Student: The surface in question is a patch of helices, strands and loops on sentrin-specific protease 2-like from Chroicocephalus ridibundus, and the binder meant to cover it is a nanobody.

Target: MVQVINFYMGLVTERSKREGYPSVHAFSSFFYEKLTSGGYKAVGRWTRRVDLFQRDIILVPINLRLHWTLAVIDTRKKTIKYYDSLGQGGDKICETLLKYLQEESCEKRHVKLNVSEWTVHS

Starting nanobody: QVQLQESGGGLVQAGDSLRLSCAASGRTLSDYSMGWFRQAPGKEREFVAASGRDTEYADSVKGRFTISRNNAKNTVYLQMNSLKPEDTAVYYCVASQLDPELFILLFFMLKYWGQGTQVTVSS

Co-folded model of the target and the binder:
Amino acid sequence: MVQVINFYMGLVTERSKREGYPSVHAFSSFFYEKLTSGGYKAVGRWTRRVDLFQRDIILVPINLRLHWTLAVIDTRKKTIKYYDSLGQGGDKICETLLKYLQEESCEKRHVKLNVSEWTVHS
Amino acid sequence: QVQLQESGGGLVQAGDSLRLSCAASGRTLSDYSMGWFRQAPGKEREFVAASGRDTEYADSVKGRFTISRNNAKNTVYLQMNSLKPEDTAVYYCVASQLDPELFILLFFMLKYWGQGTQVTVSS
């Protein structure tokens, strides 16, 4: 499962370089677990060479023990959409990711993220 | 379980029009995006059009193709005008909870696919 997810993240990254595709930052399959276990400072250096907010789409693969799910962050529309084939809600996951974006904006851009502009679909 | 059934394909001449239909069964897809991909012989599948919260078209078909849907009939349509030989392909209906602009990027997440309908455009 991890190898399949990482393979698809690689394909999306390559497709995003083609004309007409949105630009993408795809996190590794380990990002979310590291974020939840160690907070922002455990992952803050993962984006030291990229401005996340300049990417159109940020992809976050998430492991829920027996299956993988995906959060899609659209920086243009300011949305977080959570996709789970089993139909389970992702409210806590989306809340965690929104808090991550707040910290990333503060640390890397020195700007407070306007949370009221963001819509979560879980 | 969602099943998608395409219809309306056929053999036409360059410059002709053709209308594809895709009926969905098994559940209501009013909150799903629906769309079309196509695959020419020897080529990878490519995005054509999708309709959902907004509408997206591949550059190669803009101005010639129009996607529409009738939620009461659970059906999506592709009106294809000014057909060219390079439009020859098997056309697949798709449905997904992804927004239309993500269909191109996240094609591997498009869960429901039809069996396809052949469109052949002769010169």

How should I read the mutations?

Tutor: Each alters the nanobody, and numbering is sequential along each chain, not by an antibody scheme. Structures and effects on binding are all computed, not measured. Every variant is built on and compared with the baseline, the best design so far. The starting design has no reliable placement on the target, so its contacts are unknown.

Student: What do D99N and L102S do in CDR3, the third binding loop?

Tutor: They rank worse. Removing a charge and a hydrophobic side chain leaves the placement uncertain, so no contacts explain the drop.

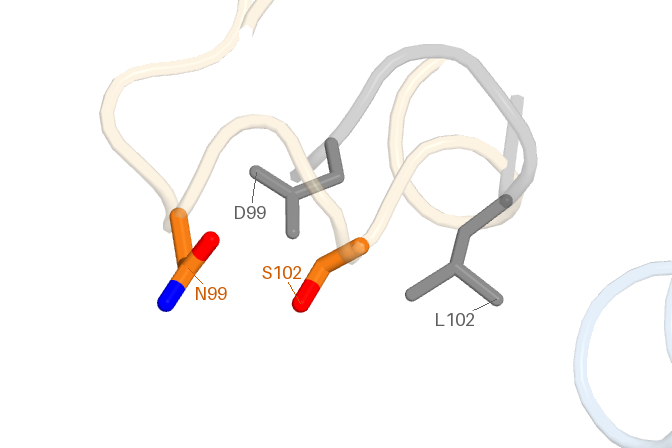
D99N and L102S, with old side chains gray and new orange; target residues, otherwise blue, are too distant to appear. The close-ups each come from a single predicted structure, whose polar contacts are dashed; the description keeps to bonds found in a majority of the models.

Student: And D54E in CDR2, with L106Y in CDR3?

Tutor: The longer acid and added ring underperform in silico, with no dependable structure to say why.

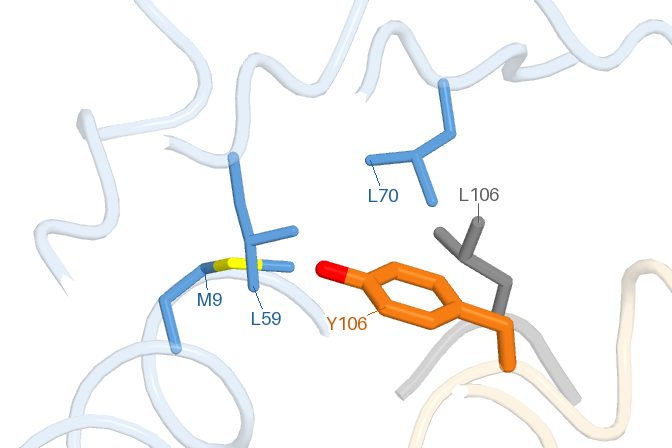
L106Y beside target Met9, Leu59 and Leu70.

Student: Suppose D54E accompanies M109G, which removes a CDR3 side chain?

Tutor: That is predicted to diminish binding. Glycine might loosen the loop, but the contacts remain unknown.

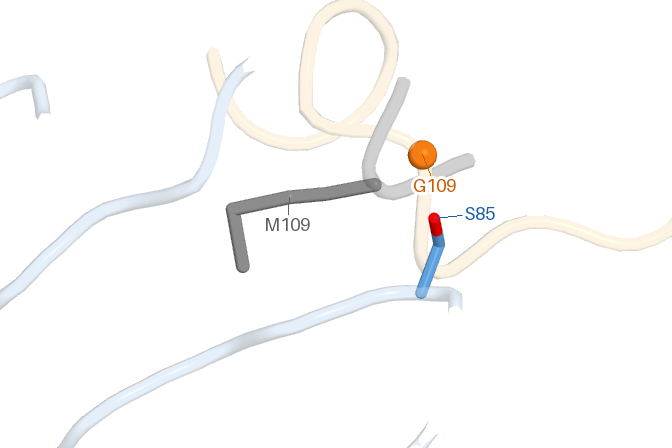
M109G near target Ser85.

Student: What about rewriting a hydrophobic CDR3 stretch with I104L, L105F, L106Q and F107Q?

Tutor: This is computed to be unfavorable. The pose stays unresolved, and no single mutation can be blamed.

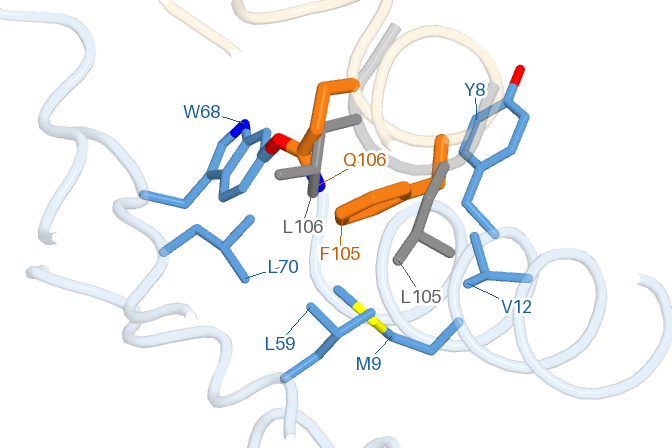
L105F and L106Q with target Tyr8, Val12 and Leu59.

Student: L102V and I104L keep both side chains aliphatic. Does that register?

Tutor: The variant ranks about the same and still lacks a clear placement. The starting design remains the baseline.

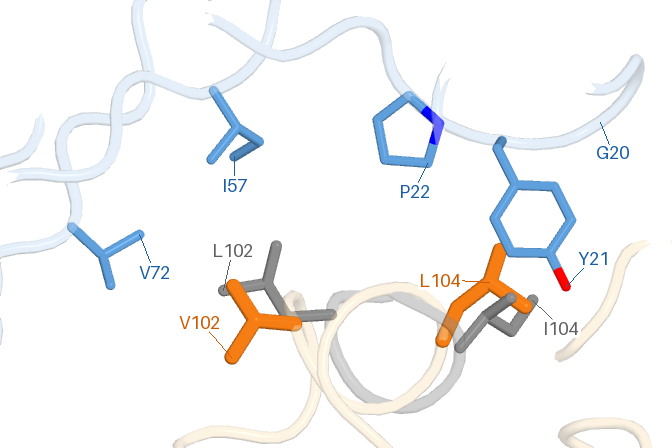
L102V and I104L near target Tyr21, Ile57 and Val72.

Student: How do two valines fare, D99V and I104V?

Tutor: By the model, this variant is less likely to bind. It loses an acid and a little bulk, though either one's role is unclear.

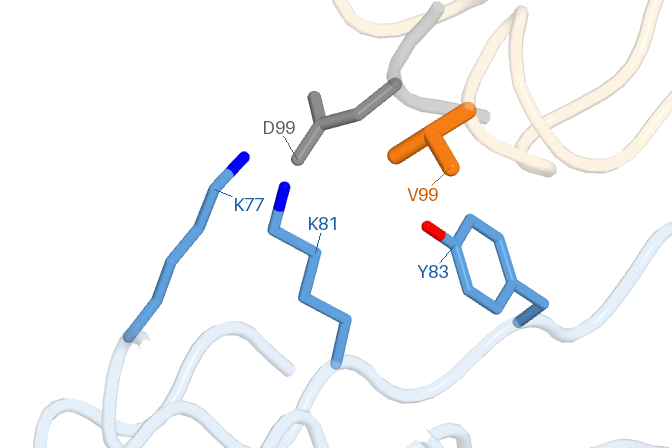
D99V beside target Lys77, Lys81 and Tyr83.

Student: What if CDR3 gains a ring and a positive charge, through L98F and L102K?

Tutor: It ranks worse, without a trustworthy pose to interpret.

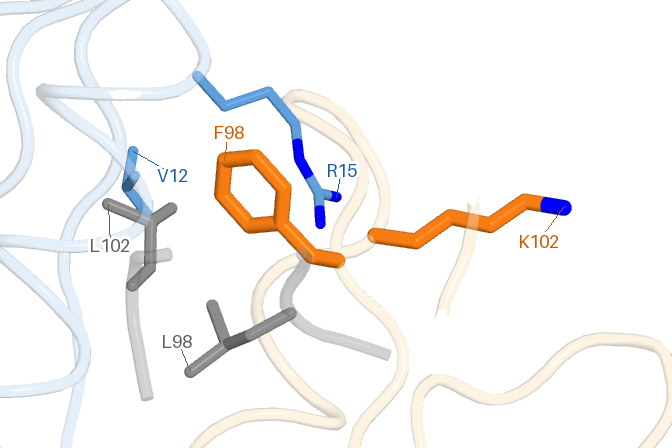
L98F and L102K with target Val12 and Arg15.

Student: And a negative charge and a hydroxyl, through L106E and F107Y?

Tutor: These underperform in silico. Where the new polar groups would sit is unresolved.

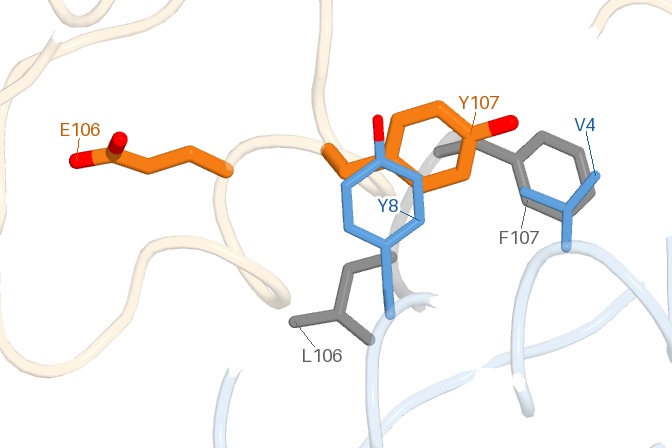
L106E and F107Y near target Val4 and Tyr8.

Student: L102F and F108L effectively move a ring along CDR3. What follows?

Tutor: The swap is computed to be unfavorable, again with no reliable contacts. The baseline is still the starting design.

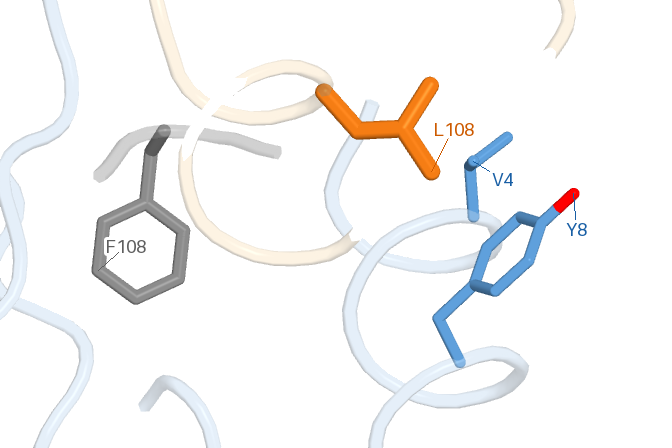
F108L beside target Val4 and Tyr8.

Student: What about L102F with F107D?

Tutor: That ranks far better and becomes the baseline. The nanobody now has a defined pose: its Phe102 rests against target Val72 and Tyr83, and its Asp107 forms a salt bridge with target Arg15. The ring plausibly covers hydrophobic strand surface while the acid anchors the loop to a helix. L102F brings no gain alongside F108L, hinting that Asp107 matters, but neither mutation is isolated.

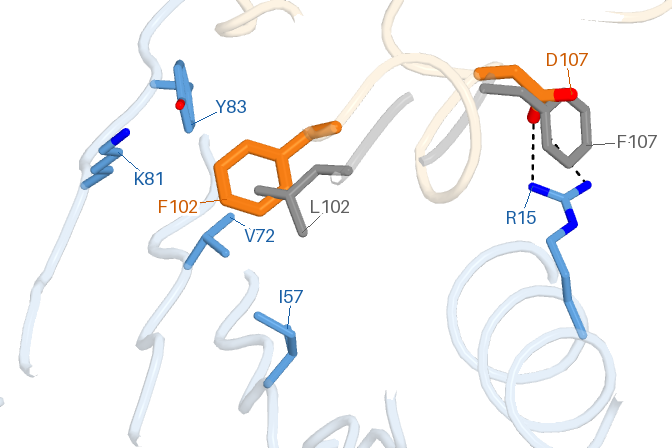
L102F and F107D with target Arg15, Val72 and Tyr83.

Student: Binder Asp99 pairs with target Lys81 and hydrogen-bonds to Tyr83, while binder Phe108 covers target Tyr8, Met9 and Val12. What do D99S and F108T do?

Tutor: They are predicted to diminish binding sharply, and the pose becomes uncertain. Small hydroxyl side chains probably cannot replace the charge pair or the broad hydrophobic contact.

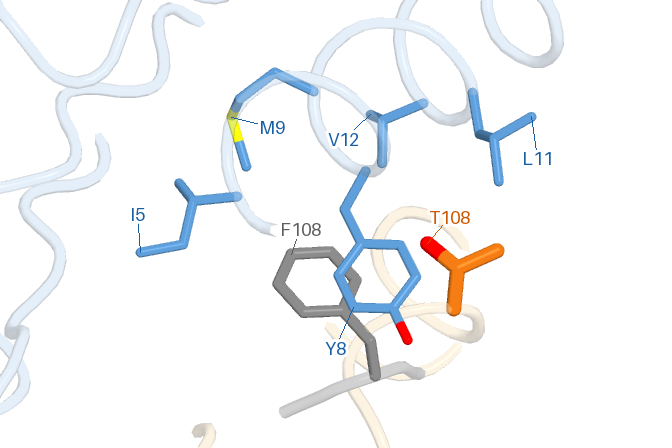
F108T near target Tyr8, Met9 and Val12.

Student: Consider F102W, at the contact with target Val72 and Tyr83, plus L105W. Binder Leu105 touches target Val12 and Val24, and its backbone hydrogen-bonds to Arg15.

Tutor: The variant ranks far worse and cannot be placed reliably. Tryptophan may be too bulky at one or both sites.

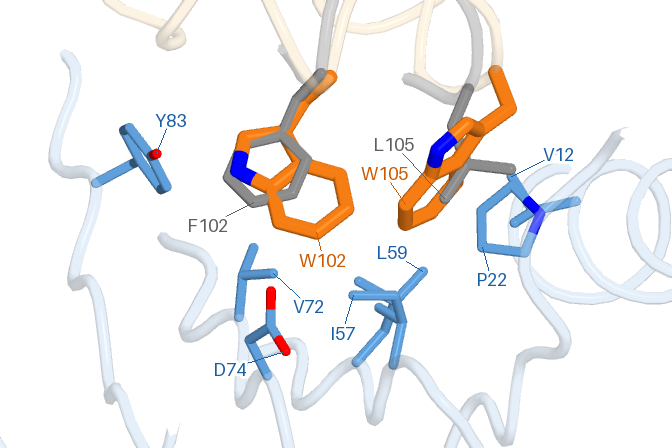
F102W and L105W among target Val12, Val72 and Tyr83.

Student: Binder Leu98 leans on target Tyr83. What about L98P, with F108L replacing the ring against target Tyr8, Met9 and Val12?

Tutor: Binding is far less likely, by the model, and no clear pose survives. Proline could distort the loop, or leucine could fit the helix less well than phenylalanine.

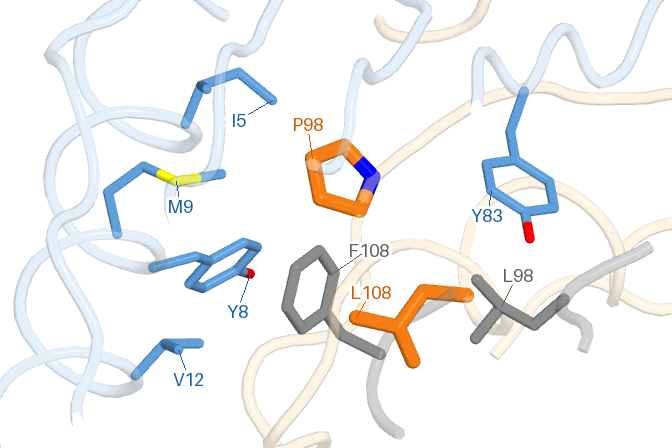
L98P and F108L with target Tyr8, Val12 and Tyr83.

Student: Binder Leu105 and Phe108 both touch target Val12. How do L105N and F108W fare?

Tutor: They underperform badly in silico, leaving the placement unresolved. Polar asparagine may suit the target's valines poorly, and tryptophan may crowd the helix.

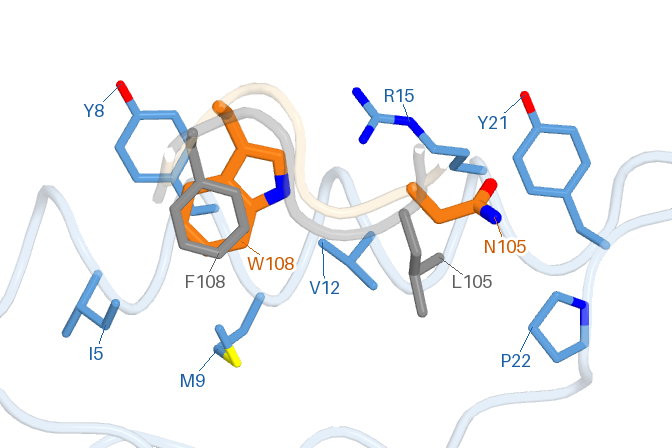
L105N and F108W near target Tyr8, Val12 and Arg15.

Student: Take D54G, I104P, F108G and K111Q. Binder Asp54 and Lys111 have no persistent target contacts, Ile104 touches target Tyr21, and Phe108 covers that helical patch.

Tutor: This ranks better, and all four mutations enter the baseline. Binder Pro104 and Gly108 make backbone hydrogen bonds to target Arg15 and Tyr8, respectively. Binder Gly54 has no steady partner, and Gln111 only grazes target Ser85.

Elsewhere, target Tyr8 gains a backbone hydrogen bond from binder Asp107 and packing from Met109. Binder Gln97 settles against target Ser85, and binder Glu101 no longer sits near the like-charged target Asp74. Perhaps proline shapes the loop while glycine lets its backbone approach the helix, compensating for the lost ring, but the credit belongs to the set.

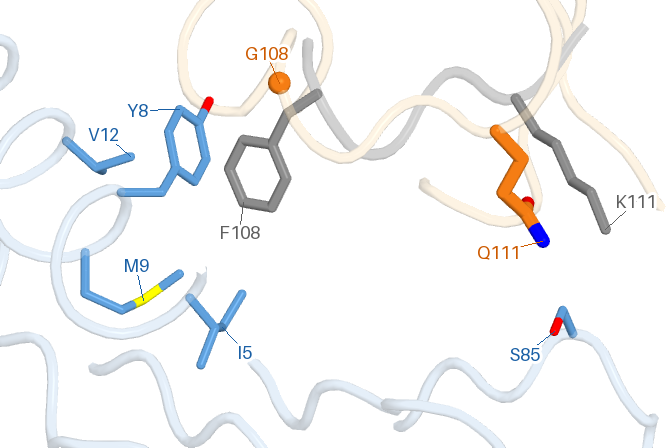
F108G and K111Q with target Tyr8, Met9, Val12 and Ser85.

Student: What of Q97K, D99W, L105F and G108L? The old residues meet, in order, target Ser85; Lys81 and Tyr83; Val12, Val24 and Arg15; and Tyr8.

Tutor: Together they are computed to be strongly unfavorable, with no dependable pose. Losing the acid and adding a lysine may suit the target's lysine-bearing surface poorly, and the extra bulk could obstruct the loop.

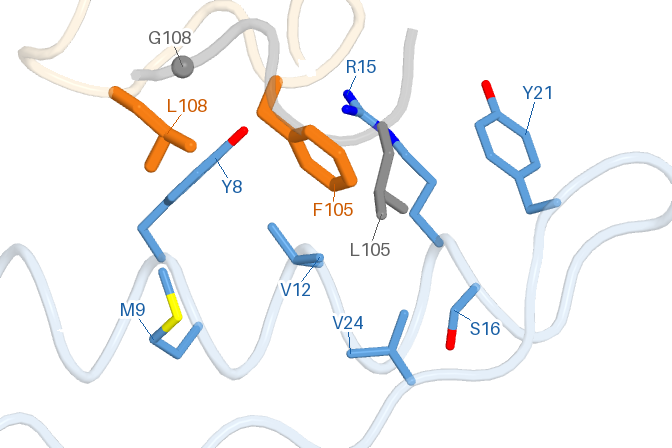
L105F and G108L beside target Tyr8, Val12 and Val24.

Student: And Y32F in CDR1, with L105F, L106I and G108A? Binder Tyr32 has no steady contact, Leu106 touches target Val12 and Leu59, and Leu105 and Gly108 sit as before.

Tutor: That ranks far worse, and the placement is uncertain. These substitutions largely preserve chemistry, so shape may be responsible: a ring, a shifted branch or an extra methyl could upset a close fit.

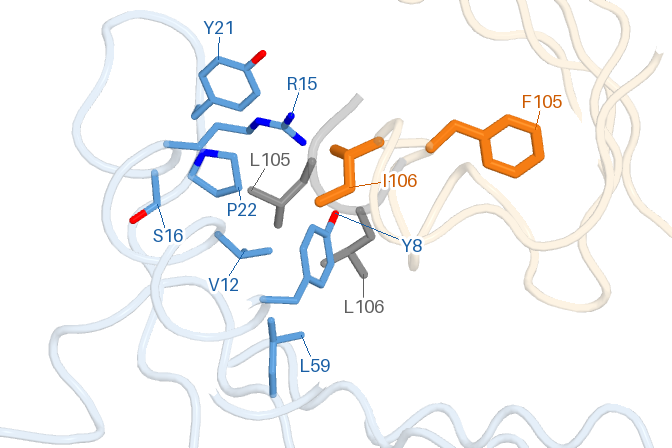
L105F and L106I near target Val12, Arg15 and Leu59.

Student: How about E56R in CDR2, with F102L? Binder Glu56 lacks a stable partner, while Phe102 lies against target Val72 and Tyr83.

Tutor: The pair is predicted to diminish binding, so the baseline stays. Binder Arg56 hydrogen-bonds to the backbone of target Gly20, and binder Leu102 touches target Ile57. Binder Asp99 and Glu101 gain salt bridges to target Lys77 and Arg76, respectively. However, binder Gln97 trades target Ser85 for Tyr83, and framework Glu44 loses its bridge to target Arg18. The new contacts apparently fail to offset those lost.

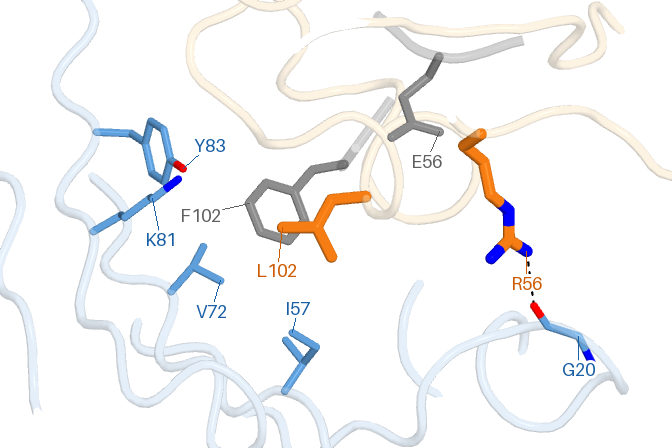
E56R and F102L with target Gly20, Ile57, Val72 and Tyr83.

Student: Which design is best overall?

Tutor: The one carrying D54G, L102F, I104P, F107D, F108G and K111Q. It ranks far better than the start, with moderate confidence in its predicted interface.

Final nanobody: QVQLQESGGGLVQAGDSLRLSCAASGRTLSDYSMGWFRQAPGKEREFVAASGRGTEYADSVKGRFTISRNNAKNTVYLQMNSLKPEDTAVYYCVASQLDPEFFPLLDGMLQYWGQGTQVTVSS

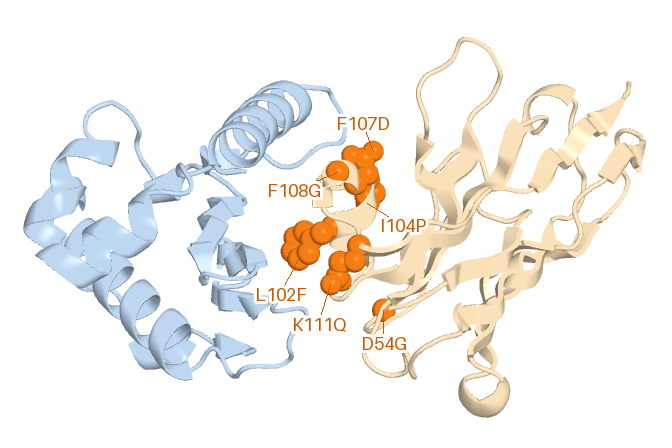
The final complex, with the target pale blue, the binder pale orange and changed side chains as orange spheres.

Student: So what does this target want from a binder?

Tutor: The predictions favor a CDR3 combining fitted hydrophobic side chains with acids. Binder Leu98 and Phe102 cover target Tyr83, with the ring also reaching Val72. Binder Leu105 and Leu106 meet target Val12, and binder Met109 meets target Tyr8 and Leu70. Binder acids at 99 and 101 pair with the target's lysines, and those at 107 and 44 with its arginines. Binder Gln97 hydrogen-bonds to target Ser85, while binder Pro104 and Gly108 contribute through their backbones.

The predictions disfavor variants that remove the acid at 99, exchange Phe102 for leucine or tryptophan, make 105 aromatic or polar, or put alanine, threonine, leucine or tryptophan at 108. Since those mutations come in combinations, each warning is an inference.